Fitting a minibinder to ribonuclease N1

An arginine sits in a surface loop of bacterial ribonuclease N1, flanked by a serine and a glycine. It offers a binder a positive charge, a long side chain to lean against and backbone within reach of hydrogen bonds.

The target's sequence is: MARMAAIALLTVSAIGGPAHGYTRPYTPPESSTSTNREQASPTSVIPLSSLPVQAQDVHRRVLSGGPFRYRKDGDVFGNRERLLPRQTRGYYREYTVATPGERSRGARRLVCGGLLVKSPETCFYTADHYQSFQKIDPRR

The starting design is a 67-residue minibinder: GAAAKIKGKPKPSDLRRVFSDERDRRADPAKVFAELLAQGAEMPTEDEEDELFDELNRLKREARAAA

Computed backbone of the complex, before any changes:
């Protein structure tokens, strides 16, 4: 059971009540302000079906819990350069996407995040060893 | 060619020399690395490979900043 139900139920922490943290009260719609998020870069969206078949295979393996080919597959990805949306440590994990004809891991990766490893809330694809990412739309 | 003169496992220090010789600092790091292996460099471990890609990407950024 995907945790998509969680997103549908309570996006609301921003509506009606005070902020649920101690950081600040609820503010009006932030049409012109981004309070502490200055480095978020736009990430394009790409259909899963348009990615290399090797990336599609790795995505399927993530949902099934493996098996994986490389020792570092499933390791925590730190998102240190903040190219992906900010999340707590441990939210993102990386997986190798093989490149045909290359004997090494190459530069292609899938990075998936979520509370449940086998039911990620989001996945991203990089072909350049984490220098840029495209957000994967798994429904297309 | 890369004209890679690397014997054994490539190291980050080797990449600065090879990348300079290629003239092609804007080249795709993955292709540079694949060529090194095709020319006979020894396969690095997964951690060593990540270090090599980090170095290639740093060299690429340096080249772009100098432009």
């Amino acid at each position: 059971m995907a945790r998509m139900a969680a997103i549908a139920l309570l996006t609301v922490s921003a509506i009606g009540g005070p902020a649920h943290g101690y950081t600040r009260p609820y503010t009006p719609p932030e049409s012109s302000t981004s309070t502490n998020r200055e480095q978020a870069s736009p990430t394009s969206v790409i259909p899963l079906s348009s990615l290399p078949v090797q990336a599609q295979d790795v995505h399927r393996r993530v949902l099934s819990g493996g098996p994986f080919r490389y020792r570092k597959d499933g390791d925590v990805f730190g998102n240190r350069e903040r190219l992906l949306p900010r999340q707590t440590r441990g939210y993102y994990r990386e997986y190798t996407v093989a490149t045909p004809g290359e004997r090494s891991r190459g530069a292609r990766r899938l990075v998936c995040g979520g509370l449940l490893v086998k039911s990620p809330e989001t996945c991203f694809y990089t072909a350049d060893h984490y220098q840029s990412f495209q957000k994967i739309d798994p429904r297309r | 060619g890369a004209a890679a003169k690397i014997k054994g496992k490539p190291k980050p220090s080797d990449l600065r020399r090879v990348f300079s010789d290629e003239r092609d600092r804007r080249a795709d790091p993955a292709k540079v690395f694949a060529e090194l292996l095709a020319q006979g460099a020894e396969m690095p471990t997964e951690d060593e490979e990540d270090e090599l890609f980090d170095e290639l990407n740093r060299l690429k950024r340096e080249a772009r900043a100098a432009a």

That arginine is the target's R105, and with R71, K72 and R109 it forms a basic patch. The binder's fourth helix faces this patch with E46, D47, E49 and D50, then continues through F53, N57 and R61 toward the target's H129 and Q131. All structures and binding effects here are computed and would need experimental confirmation. Each candidate is built on the running best, initially the starting design.

The first candidate, E46F+N57T, ranks far lower. The binder's E46 had rested against target Y70, R71, K72 and R105, hydrogen bonding to the backbone of R71 and K72 and forming a salt bridge with R105, while its N57 touched target Q131. No reliable pose emerges afterward. Phenylalanine cannot supply those polar bonds, though either mutation could contribute.

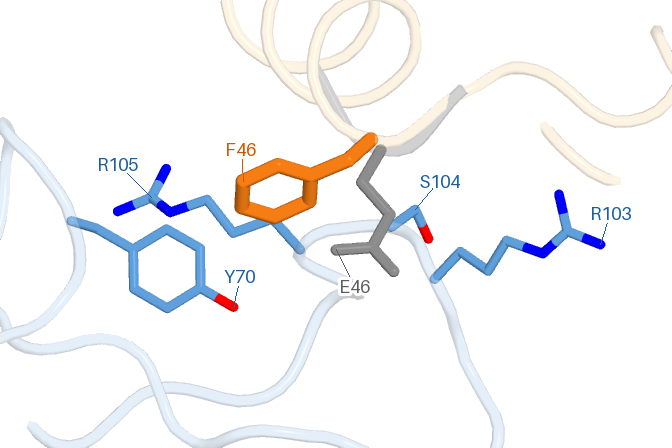
E46F near target Y70, R103, S104 and R105 (blue), with the old binder overlaid on the new pose, the old side chain gray and the new one orange. Dashes in these pictures mark polar contacts in a single prediction; a bond that most other predictions lack is treated as absent in the text.

E49K is expected to reduce affinity sharply. The original glutamate hydrogen bonds to target S104 and the backbone of R105 and G106. With lysine, the binder's placement becomes uncertain, plausibly because a positive hydrogen bond donor replaces an acceptor beside an arginine.

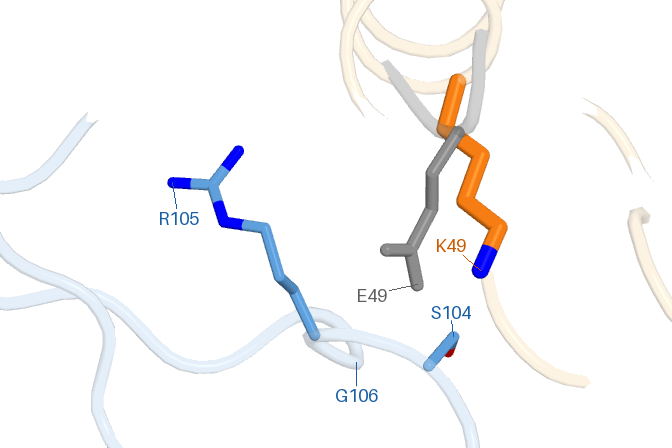
E49K beside target S104, R105 and G106.

With F53D+N57G, the modelled interaction gets much weaker. The binder gives up the ring that covered target G106, A107 and H129, along with the side chain touching Q131, and finds no convincing pose. Lost packing and glycine's tendency to loosen helices may both matter.

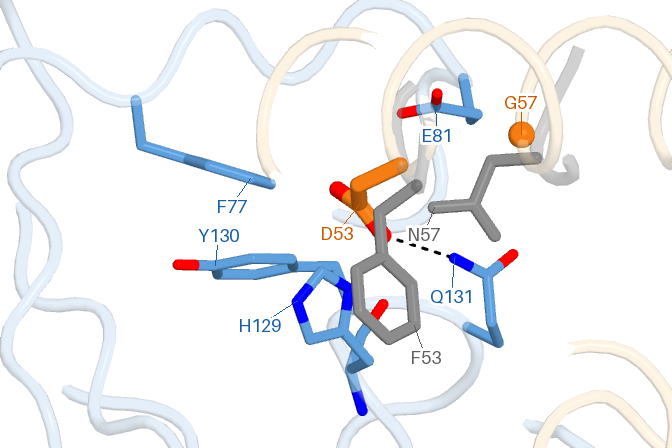
F53D+N57G with target F77, E81, H129, Y130 and Q131, the old binder overlaid on the new pose.

E49D ranks lower. Aspartate gains a salt bridge to target R105, and binder E46 adds a backbone hydrogen bond with that arginine, but position 49 loses its hydrogen bonds to S104, R105 and G106. Reaching the loop appears to matter more than simply pairing charges.

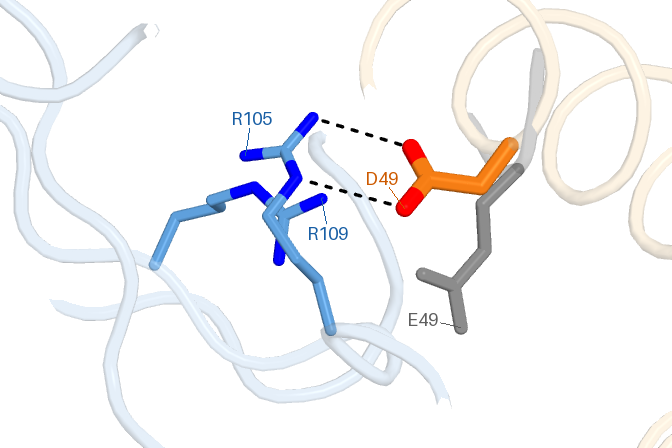
E49D with target R105 and R109, the old binder overlaid on the new pose.

E46D is expected to hurt badly. The charge is unchanged, yet the binder can no longer be placed with confidence. One carbon shorter, the side chain probably cannot reach the backbone of target R71 and K72.

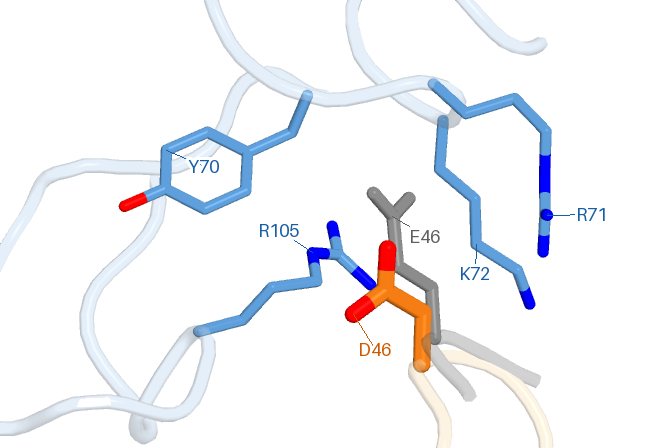
E46D among target Y70, R71, K72 and R105.

T45S+F53L ranks far below the running best. Binder position 45, in a loop, has no lasting target contact either way. Leucine at 53 keeps target H129 but loses G106 and A107, suggesting that it covers this surface less well than a flat ring.

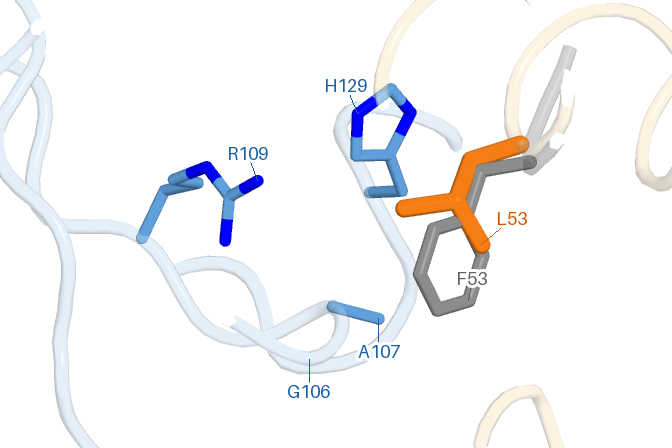
F53L near target G106, A107, R109 and H129.

N57Y is expected to enhance affinity. Where asparagine touched only target Q131, tyrosine lies against D128, H129 and Q131, and F33 in the binder's third helix now meets target S104. The larger ring seems to use more of the available loop surface. This candidate becomes the running best.

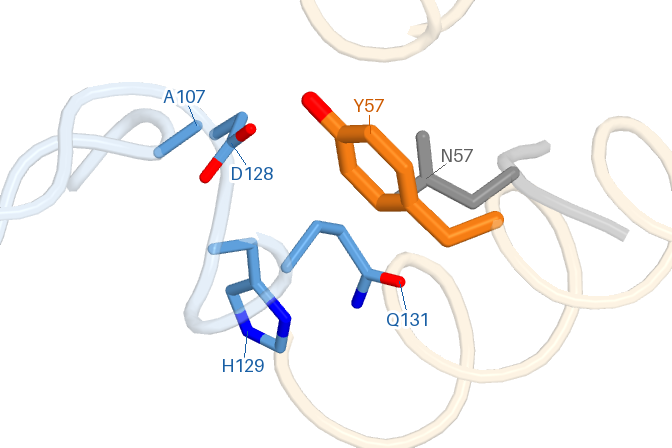
N57Y with target A107, D128, H129 and Q131.

E46W, made with Y57 in place, greatly weakens the modelled interaction. Tryptophan still leans on target Y70 and R105 but loses R71 and K72, backbone hydrogen bonds included, and binder F33 leaves target S104. Bulk looks like a poor substitute for those bonds.

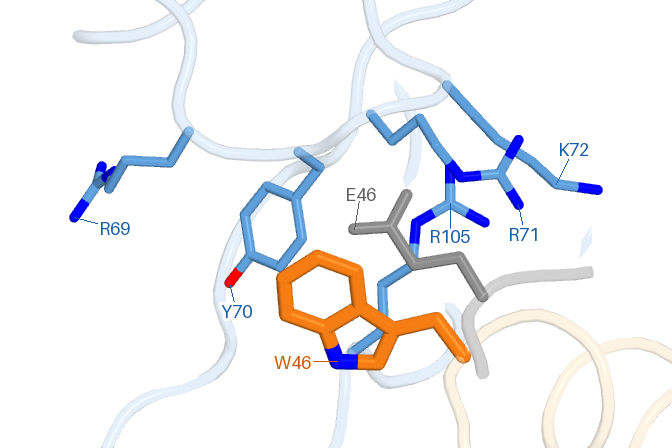
E46W among target R69, Y70, R71, K72 and R105.

F53V ranks far lower. Valine holds target H129 but misses G106 and A107. Elsewhere, binder D50 gains packing against target K72, while binder M43 loses target S104. Valine is probably too short here, and it is also less comfortable in a helix.

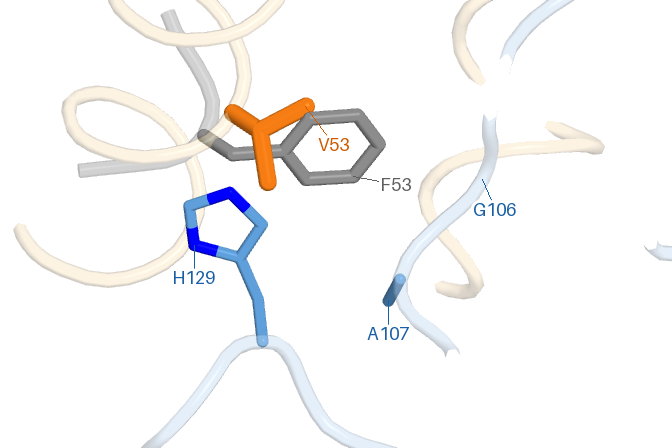
F53V facing target G106, A107 and H129.

For E46Q+F53Y, the expected result is a large drop in affinity. Glutamine keeps the backbone hydrogen bonds but stops packing against target R71, tyrosine retains phenylalanine's partners, and binder E49 loses its bond to target G106. The missing charge or the added hydroxyl could be responsible, and this pair cannot separate them.

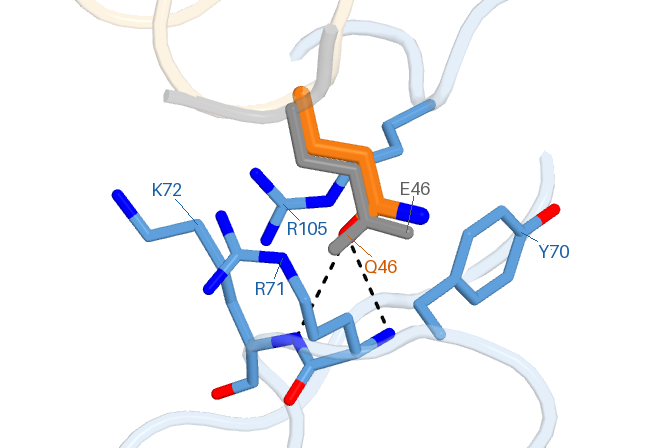
E46Q beside target Y70, R71, K72 and R105.

D21A+D54N ranks higher. Position 21, in the binder's second helix, has no persistent target contact before or after, and position 54 only grazes target H129 in both forms. The contacts do not explain the gain, and neither mutation can be credited alone. Both join Y57 in the running best.

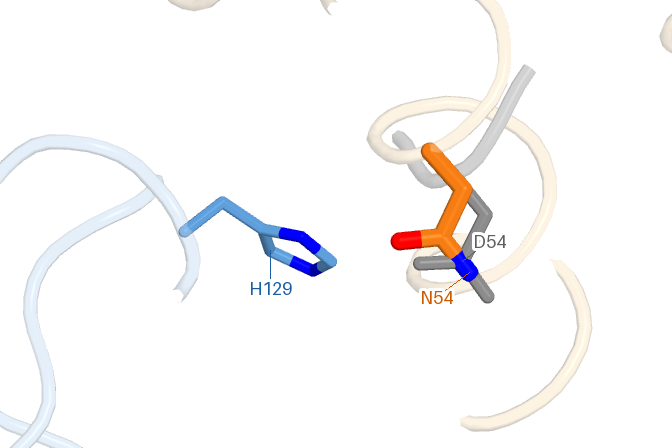
D54N next to target H129.

F53L+N54R is expected to hurt considerably. Leucine again loses target G106 and A107, while arginine, like the asparagine before it, merely brushes H129. Reduced packing may contribute, as may extra positive charge facing a basic site.

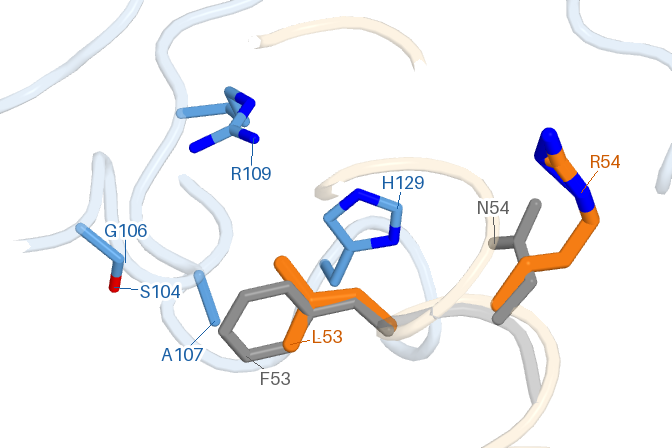
F53L+N54R with target S104, G106, A107, R109 and H129.

F53L alone makes the modelled interaction much weaker. Only target H129 remains against position 53, and binder F33 parts from target S104. Leucine can therefore incur a large predicted penalty without a second mutation.

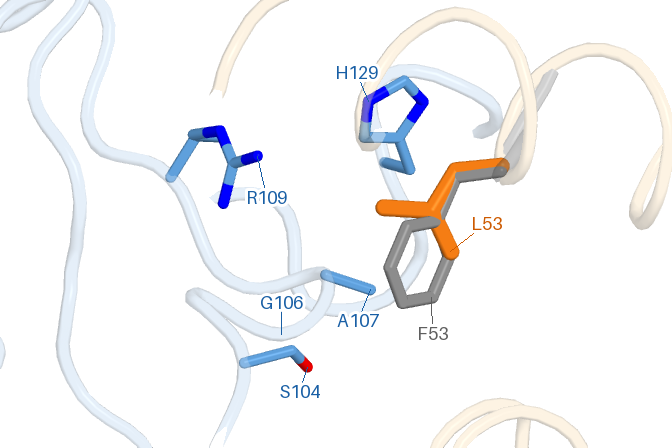
F53L near target S104, G106, A107, R109 and H129.

T45S+F53L, now on the background carrying A21, N54 and Y57, ranks about level with the running best, which stays in place. Leucine still touches only target H129, binder F33 again loses S104, and S45 makes no stable contact. However, binder A34 meets target E102, and binder E46 regains a salt bridge to R105 that the running best lacks. These gains may offset the missing ring, so its value appears to depend on context.

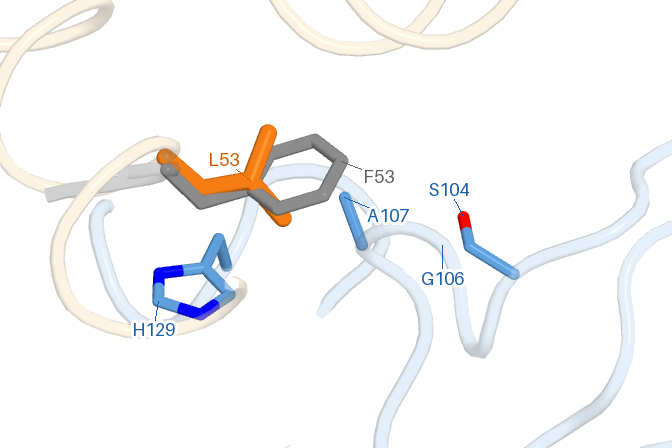
F53L with target S104, G106, A107 and H129.

D47E+Y57F is expected to reduce affinity. Binder D47 formed salt bridges with target R71 and K72, whereas glutamate keeps only R71. Phenylalanine at 57 retains tyrosine's partners and adds target A107. The lost bridge is a plausible cause, but the missing hydroxyl cannot be excluded.

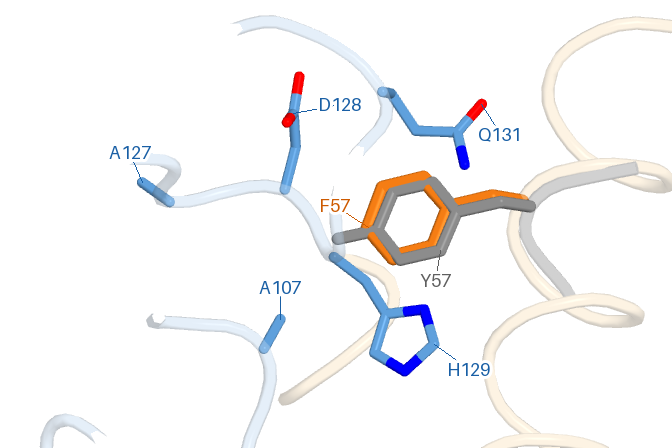
Y57F beside target A107, A127, D128, H129 and Q131.

E46A+F53L ranks far lower. It removes both the carboxylate that held the backbone of target R71 and K72 and the ring over G106 and A107. No dependable pose remains, so the contribution of each is unclear.

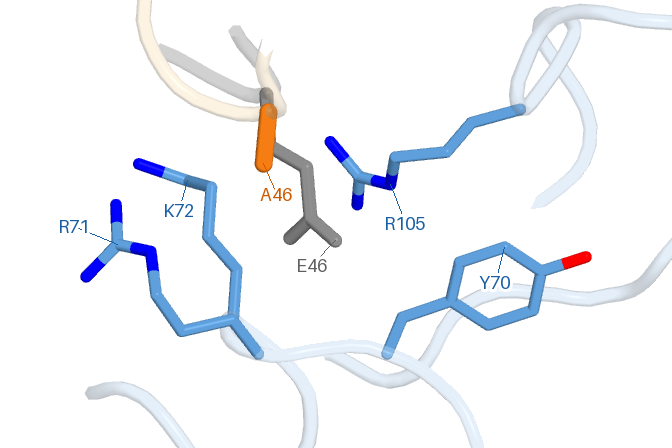
E46A among target Y70, R71, K72 and R105.

The best design overall carries D21A+D54N+N57Y, ranks above the start and has a confidently predicted interface. Its sequence is: GAAAKIKGKPKPSDLRRVFSAERDRRADPAKVFAELLAQGAEMPTEDEEDELFNELYRLKREARAAA

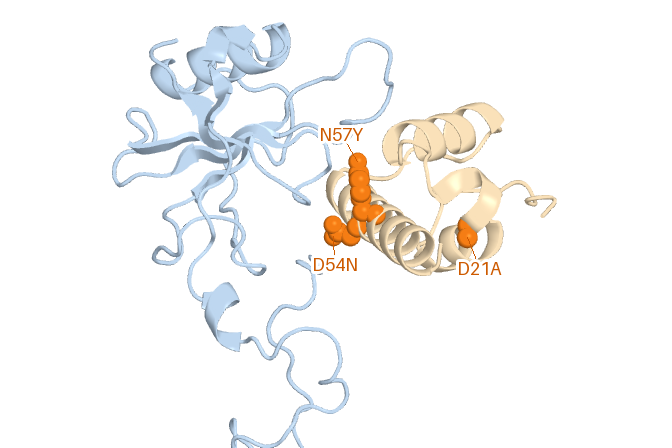
The whole final complex, with the target pale blue, the binder pale orange and the side chains changed by D21A+D54N+N57Y as orange spheres.

Against this target, the predictions favor a helix with acidic side chains followed by aromatic ones. Binder positions 46 and 49 do best as glutamate, apparently long enough to hydrogen bond to the target's loop backbones. Aspartate at 47 bridges target R71 and K72, and aspartate at 50, never varied, bridges K72, R105 and R109 and bonds to H129, despite lying near the acidic E94.

Farther along, the predictions favor phenylalanine at 53 over target G106, A107 and H129, and tyrosine at 57 against D128, H129 and Q131. Binder F33, M43 and R61 add contacts whose importance is untested, while A21 and N54 are favored as a pair for unclear reasons. The changes to avoid are shortening either glutamate, putting a bulky ring at 46 or a positive charge at 49, and, in most backgrounds, trading the ring at 53 for a smaller side chain.